Interviewer: The starting design is a nanobody: DVQLVESGGGSVQAGGSLRLSCAASGKTSSLYLMGWFRQAPGKEREGVAAGERFSGRTYYADSVKGRFTVSLDNAENTVYLQMNSLKPEDTALYYCAASTYYYTRPHDDFLYKYWGQGTQVTVSS

Its target is bacterial holo-[acyl-carrier-protein] synthase: MIIAIGIDLIEISRIEEVFSRQGERFARRVFTDAEVEYCEARASRFASYAARFAAKEAAMKALGTGWADGIAWRDIEVVRDERGTPSLELRGRALARLAEVGASKAHLSLTHSNDLAMAQVILEA

Predicted complex (target, then binder):
Amino acid sequence: MIIAIGIDLIEISRIEEVFSRQGERFARRVFTDAEVEYCEARASRFASYAARFAAKEAAMKALGTGWADGIAWRDIEVVRDERGTPSLELRGRALARLAEVGASKAHLSLTHSNDLAMAQVILEA
Amino acid sequence: DVQLVESGGGSVQAGGSLRLSCAASGKTSSLYLMGWFRQAPGKEREGVAAGERFSGRTYYADSVKGRFTVSLDNAENTVYLQMNSLKPEDTALYYCAASTYYYTRPHDDFLYKYWGQGTQVTVSS
């Protein structure tokens, strides 16, 4: 049973601009160490960062969270399975919120083309 | 391009009120979110309040809820911050910011594209 859907679209160049201005501060606030390690190893590192940022935004939209609900960016992590398929791992307040909305699974799809990165999140009971 | 100009800052005794204004000019039709940030000496810049231009939704930091009100005049491309019951800890340089992108976390400053020069608010005890 589908509980909620979230989608996000962001310019890769926008993420690159934020990195040029804020660097480590932005990275440490938004991405886990594992996400940074993965993205920095990619030839298209800013596309990888932008996709992960979009995934976190899409997840927050699906969870129906407001700005003061205690969910940290790093509570929502894009991970990869043994085949390299991206998926979400929710922790802390994000995981608690998933249960509060009556969902047990969060599904993720990512894509990018040209200067755009997009993510879709579906919450399932 | 978008330019943001703040006004209305000044000095006031604790318990007093001030109203800040921020007028947007240029390519304003693409602006989606407008907000207020502040930075006190020796502190990081923090989100104060934000408003979505077309939905009318508003957001507030816990430290200002009930005392500050953000409002938008879309016809004049202007966002206001009514600050009541001012405290010495509200002393800061106040910045207007605007984004062409809706963030689920409007208090995070790193994704706002356009920034004003800032207006000083000083609250004496």

How does the nanobody sit?

Designer: Every structure and outcome here is computed, and none is measured. The binder lays its CDR3 loop across a mostly helical surface. Its F110 and L111 cover a hydrophobic patch including target V18, F26, F53 and W73, while its D108 pairs with target R29. Binder T104 hydrogen-bonds to target E57, and binder Y59, P106 and H107 gather around target W67.

Interviewer: What does L111→V do, in CDR3?

Designer: It ranks about level, so the parent stays. Valine keeps the backbone hydrogen bond to target R14 but loses leucine's packing against V18 and F53, apparently at little cost.

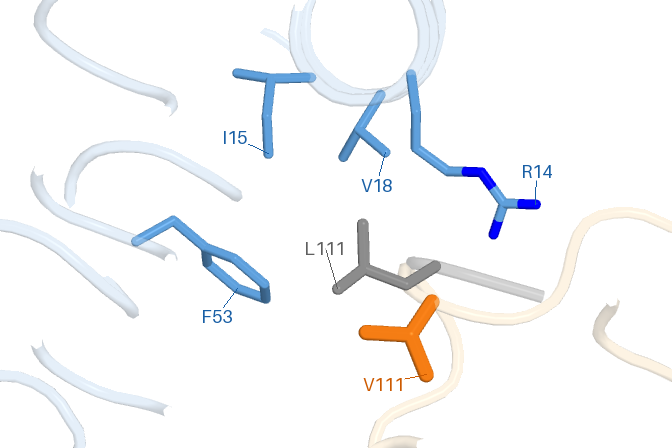
L111→V, with the old side chain gray, the new one orange, and target R14, I15, V18 and F53 blue. Here and below, any dashes link polar atoms that lie close in one sampled model; only those that persist from model to model count as bonds in the text.

Interviewer: And next door, F110→I?

Designer: It is predicted to bind more tightly and becomes the parent. Isoleucine retains target F26 and W73, exchanging V18, R29, V30 and a backbone bond to R21 for Q22 and R25. Binder D109 gains a salt bridge to target R29, and binder T100 replaces L111 in bonding to target R14. The smaller side chain may let the loop resettle.

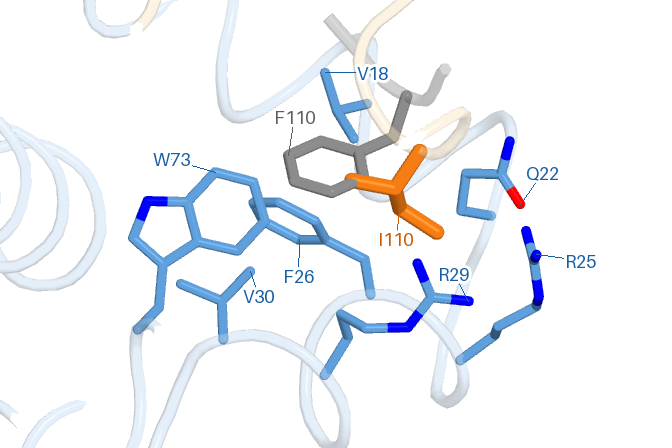
F110→I among target Q22, R25, F26 and W73.

Interviewer: How about L111→P?

Designer: It ranks far lower and is dropped. The parent's leucine touches target V18, F26, F53 and W73, whereas the variant cannot be placed reliably. Proline probably both vacates that patch and distorts the loop.

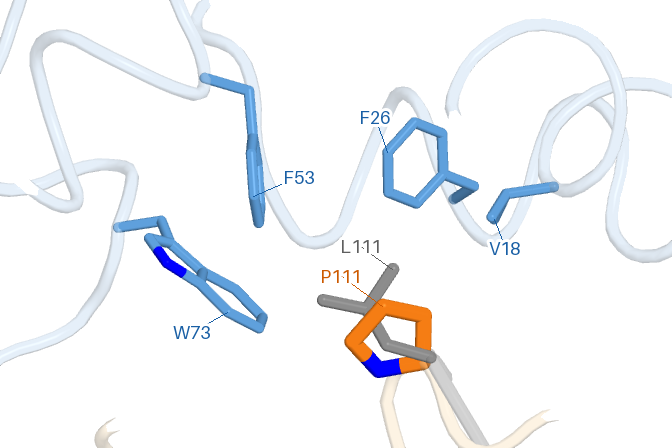
L111→P laid onto the parent's pose, with target V18, F26, F53 and W73.

Interviewer: What about Y59→N/Y101→E, in CDR2 and CDR3?

Designer: The pair is expected to reduce affinity, so the parent stands. Asparagine still rests against target W67. Glutamate forms a salt bridge with target R14 but gives up tyrosine's contact with I10 and its bond to the L9 backbone. Binder T100 also loses its bond to R14. The new charge pair may not repay those losses, though either mutation could be responsible.

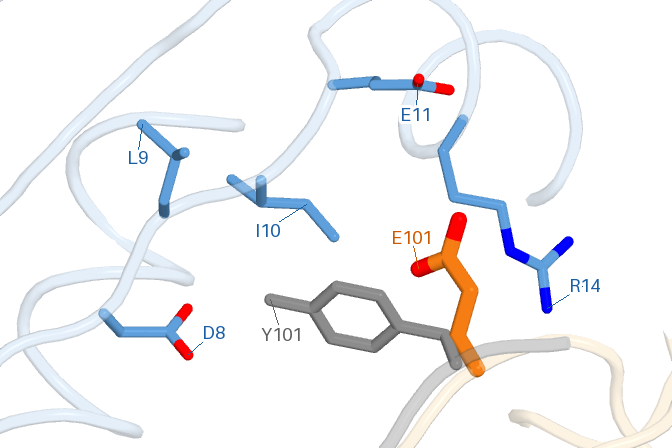
Y101→E near target L9, I10 and R14.

Interviewer: And A50→Y, in CDR2?

Designer: Predicted binding is essentially unchanged, and alanine stays. Tyrosine leans on target W67, which alanine only grazes, but binder Y101 loses its bond to target L9, perhaps offsetting the gain.

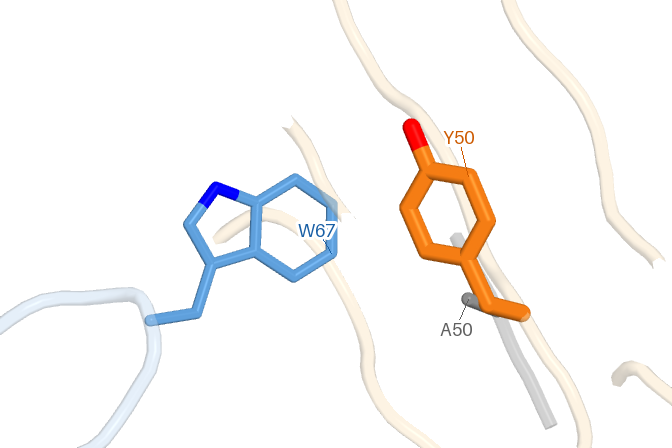
A50→Y beside target W67.

Interviewer: What happens with I110→Y?

Designer: It comes out behind in the prediction, so isoleucine remains. Tyrosine hydrogen-bonds to target W73 and reaches R29 and V30, but leaves R25. Despite new bonds to target R14 elsewhere, binder D109 loses its salt bridge to R29, and binder L111 lets go of target V18. An aromatic ring here seems to suit the surrounding loop less well.

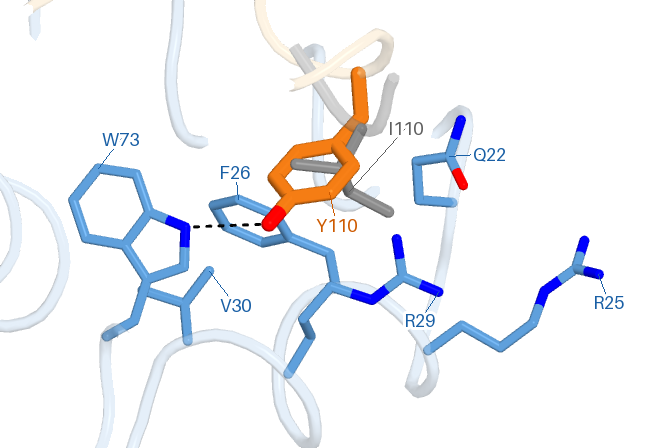
I110→Y among target Q22, F26, R29 and W73.

Interviewer: And L111→N/K113→Y, both in CDR3?

Designer: That variant is predicted to bind far more weakly and is discarded. Asparagine merely brushes target F53 and W73, abandoning leucine's hydrophobic packing. Tyrosine meets target V18 and bonds through its backbone to R21, where lysine only skimmed E17 and R21. A polar group facing an oily patch is the likely problem, but this trial doesn't isolate it.

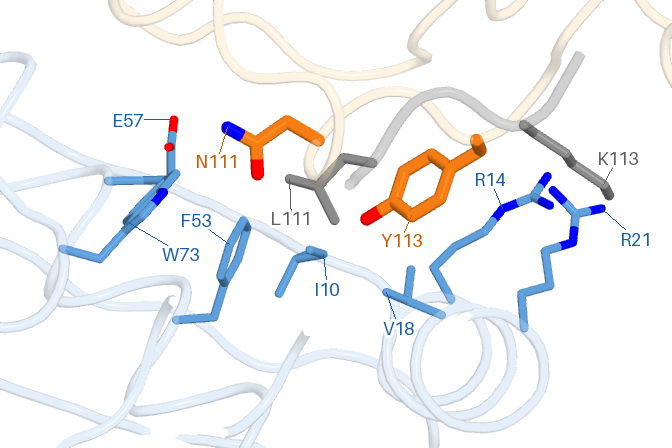
L111→N/K113→Y with target V18, R21, F53 and W73.

Interviewer: How does Y101→F fare?

Designer: It ranks higher and is carried forward. Removing the hydroxyl ends the bond to target L9, and the ring leaves I10 while staying against R14. Binder Y103 gains packing against target W73. The hydroxyl therefore looks dispensable, and the benefit may come from the loop shifting.

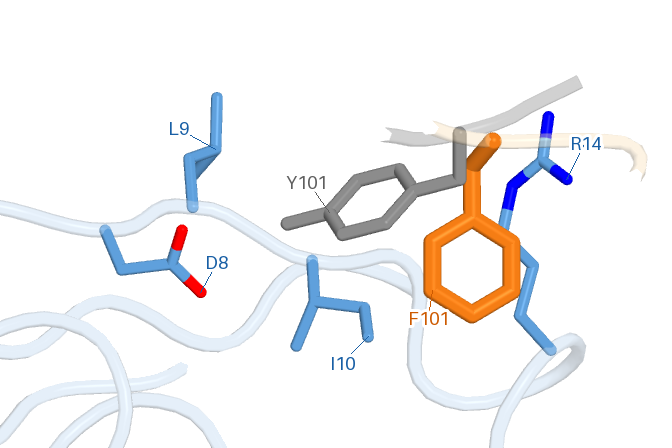
Y101→F near target L9, I10 and R14.

Interviewer: What of Y59→V/T104→H?

Designer: The prediction is about even, and neither is kept. Valine still touches target W67. Histidine, in CDR3, reproduces threonine's hydrogen bonds to target E57 and its packing against E57, M60 and K61. Those preserved contacts may explain the tolerance.

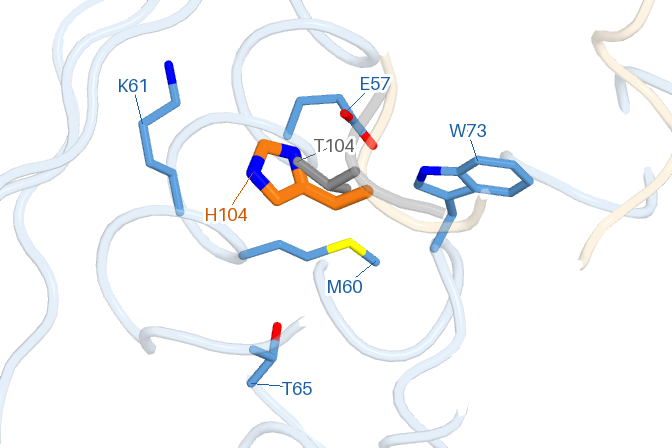
T104→H beside target E57, M60 and K61.

Interviewer: And Y32→R/R105→L, in CDR1 and CDR3?

Designer: Together they are expected to enhance affinity, and both join the parent. Position 32 has no lasting target contact either way. Leucine loses arginine's bond to the backbone of target I71, but keeps M60 and W73 and adds G66 and A72. Binder F101 also reaches target V18 and F53. Leucine plausibly suits these nonpolar surroundings, although its share cannot be separated from its partner's.

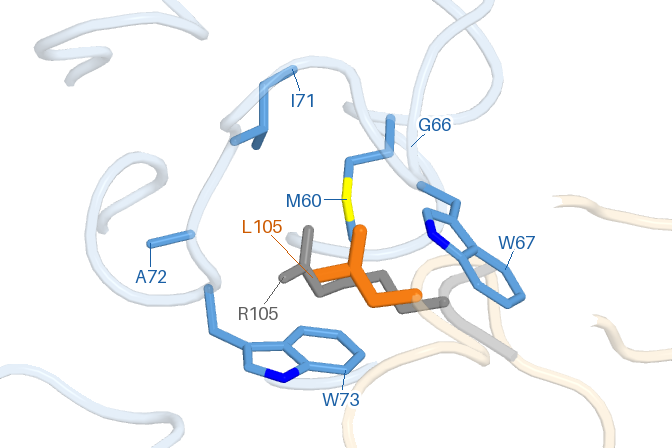
R105→L among target M60, G66, A72 and W73.

Interviewer: What does L105→H/K113→D do?

Designer: It is predicted to impair binding and is set aside. Histidine restores the bond to target I71 but loses G66 and A72. Aspartate trades lysine's salt bridge with target E17 for bridges to R14 and R21. Meanwhile binder F101 withdraws from target V18 and F53, and binder Y103 from target W73. The added polar contacts seem not to compensate for the lost packing.

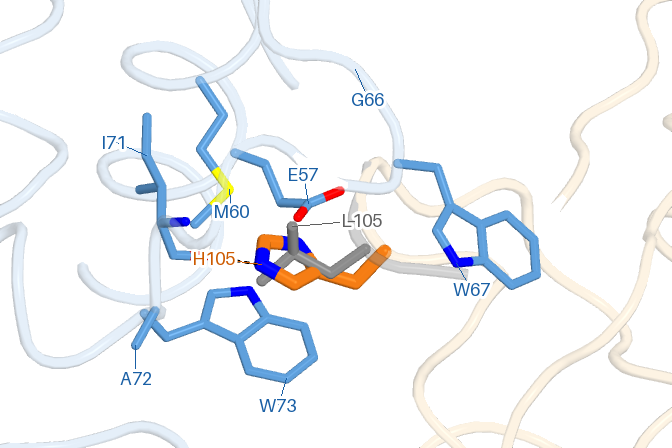
L105→H with target M60, I71, A72 and W73.

Interviewer: How about S99→A/Y103→F, within CDR3?

Designer: This pair comes out ahead in the prediction and becomes the parent. Neither serine nor alanine steadily touches the target, and either ring at 103 lies against target W73. Each mutation removes a hydroxyl, but the contacts don't explain the gain.

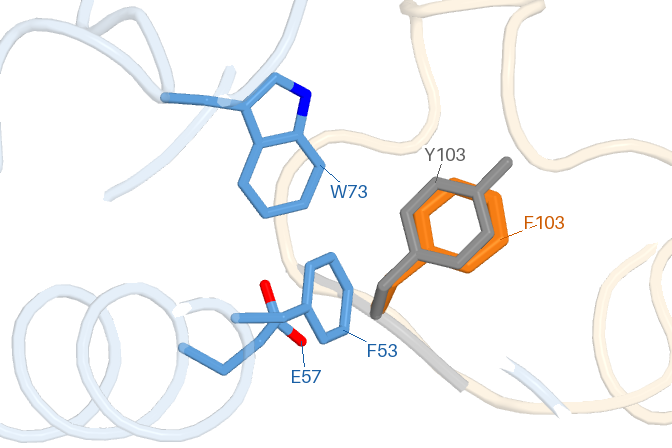
Y103→F near target F53, E57 and W73.

Interviewer: And I110→L?

Designer: It ranks alongside the parent, which is retained. Leucine makes the same backbone bond to target Q22 and the same packing against Q22, R25, F26 and R29. Binder T100 gains contact with target R14, while binder D109 loses a bridge to target R25. Either aliphatic shape appears to fit.

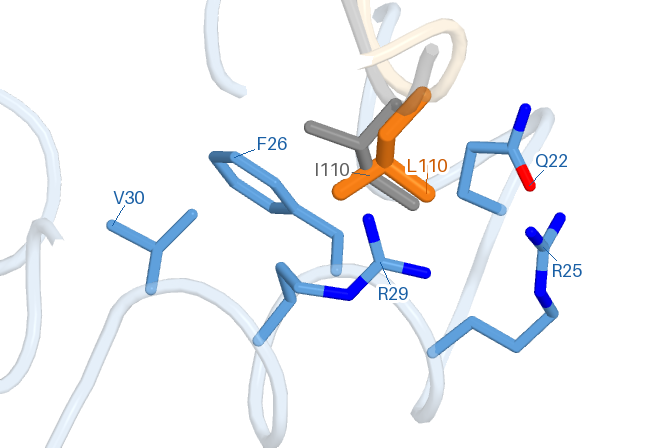
I110→L among target Q22, R25, F26 and R29.

Interviewer: What happens with P106→G, also in CDR3?

Designer: Expected affinity hardly moves, so proline stays. Glycine nearly loses touch with target W67, and binder A50 replaces A61 against that ring. Binder D62 picks up target A68, while binder T104 loses packing against target E57 and K61. These shifts may roughly cancel.

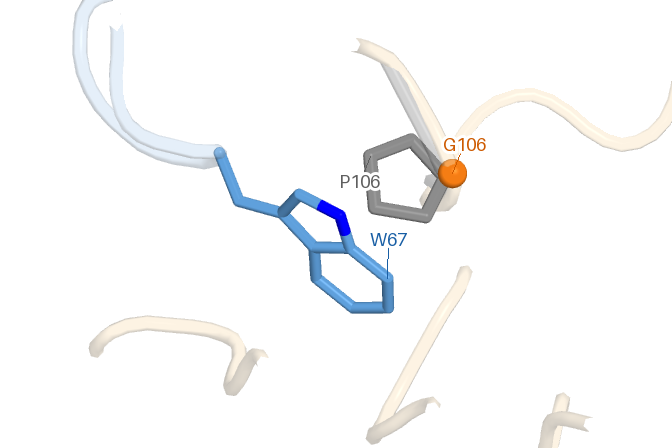
P106→G beside target W67.

Interviewer: And Y112→F, further along the loop?

Designer: It comes out level in the prediction and isn't adopted. Both residues bond to target R21 through the backbone, which needs no side-chain hydroxyl. Binder T104 loses contact with target M60, without evident cost.

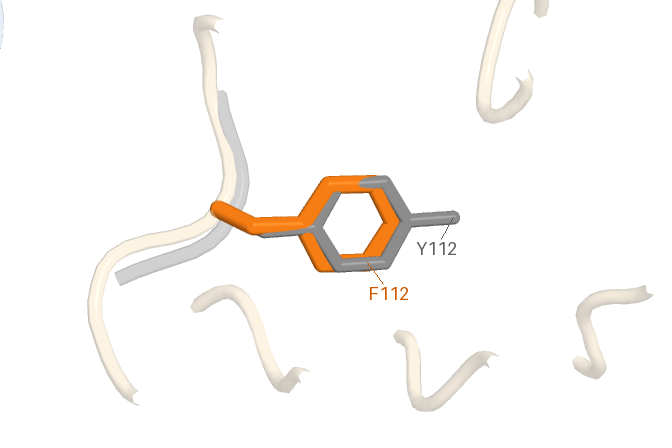
Y112→F, with no target residue close enough to be drawn.

Interviewer: Which design is best overall?

Designer: The one carrying Y32→R/S99→A/Y101→F/Y103→F/R105→L/F110→I, which ranks far higher than the start and has a confidently predicted interface: DVQLVESGGGSVQAGGSLRLSCAASGKTSSLRLMGWFRQAPGKEREGVAAGERFSGRTYYADSVKGRFTVSLDNAENTVYLQMNSLKPEDTALYYCAAATFYFTLPHDDILYKYWGQGTQVTVSS

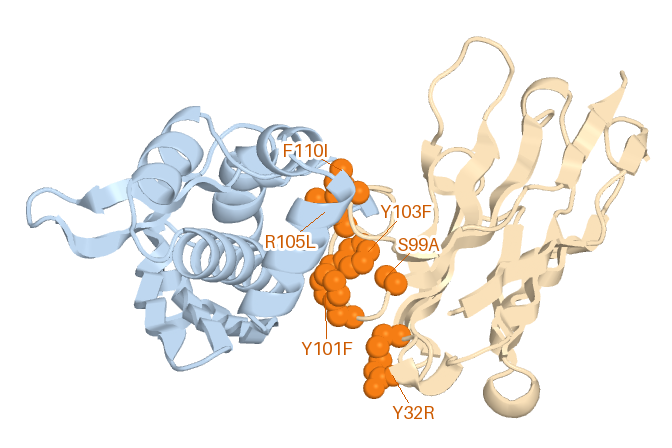
The final complex, with the target pale blue, the binder pale orange and the changed side chains as orange spheres.

Interviewer: So what does this target want from a binder?

Designer: The predictions favor a CDR3 with a nonpolar core and polar partners around it. At binder 110, isoleucine or leucine against target F26 is preferred to an aromatic ring. Position 111 suits leucine on the V18, F26, F53 and W73 patch, with valine tolerated in the starting design. Phenylalanine suits 101, beside target R14. Phenylalanine at 103 and leucine at 105 both meet target W73, though each is supported only by paired mutations.

Around that core, the modelled interface keeps hydrogen bonds from binder 104 to target E57, and binder aspartates 108 and 109 facing the target's basic R25 and R29 patch. The positions around target W67 are more forgiving. The predictions argue against proline at 111, probably against polar side chains there too, and against buying salt bridges at the expense of hydrophobic packing.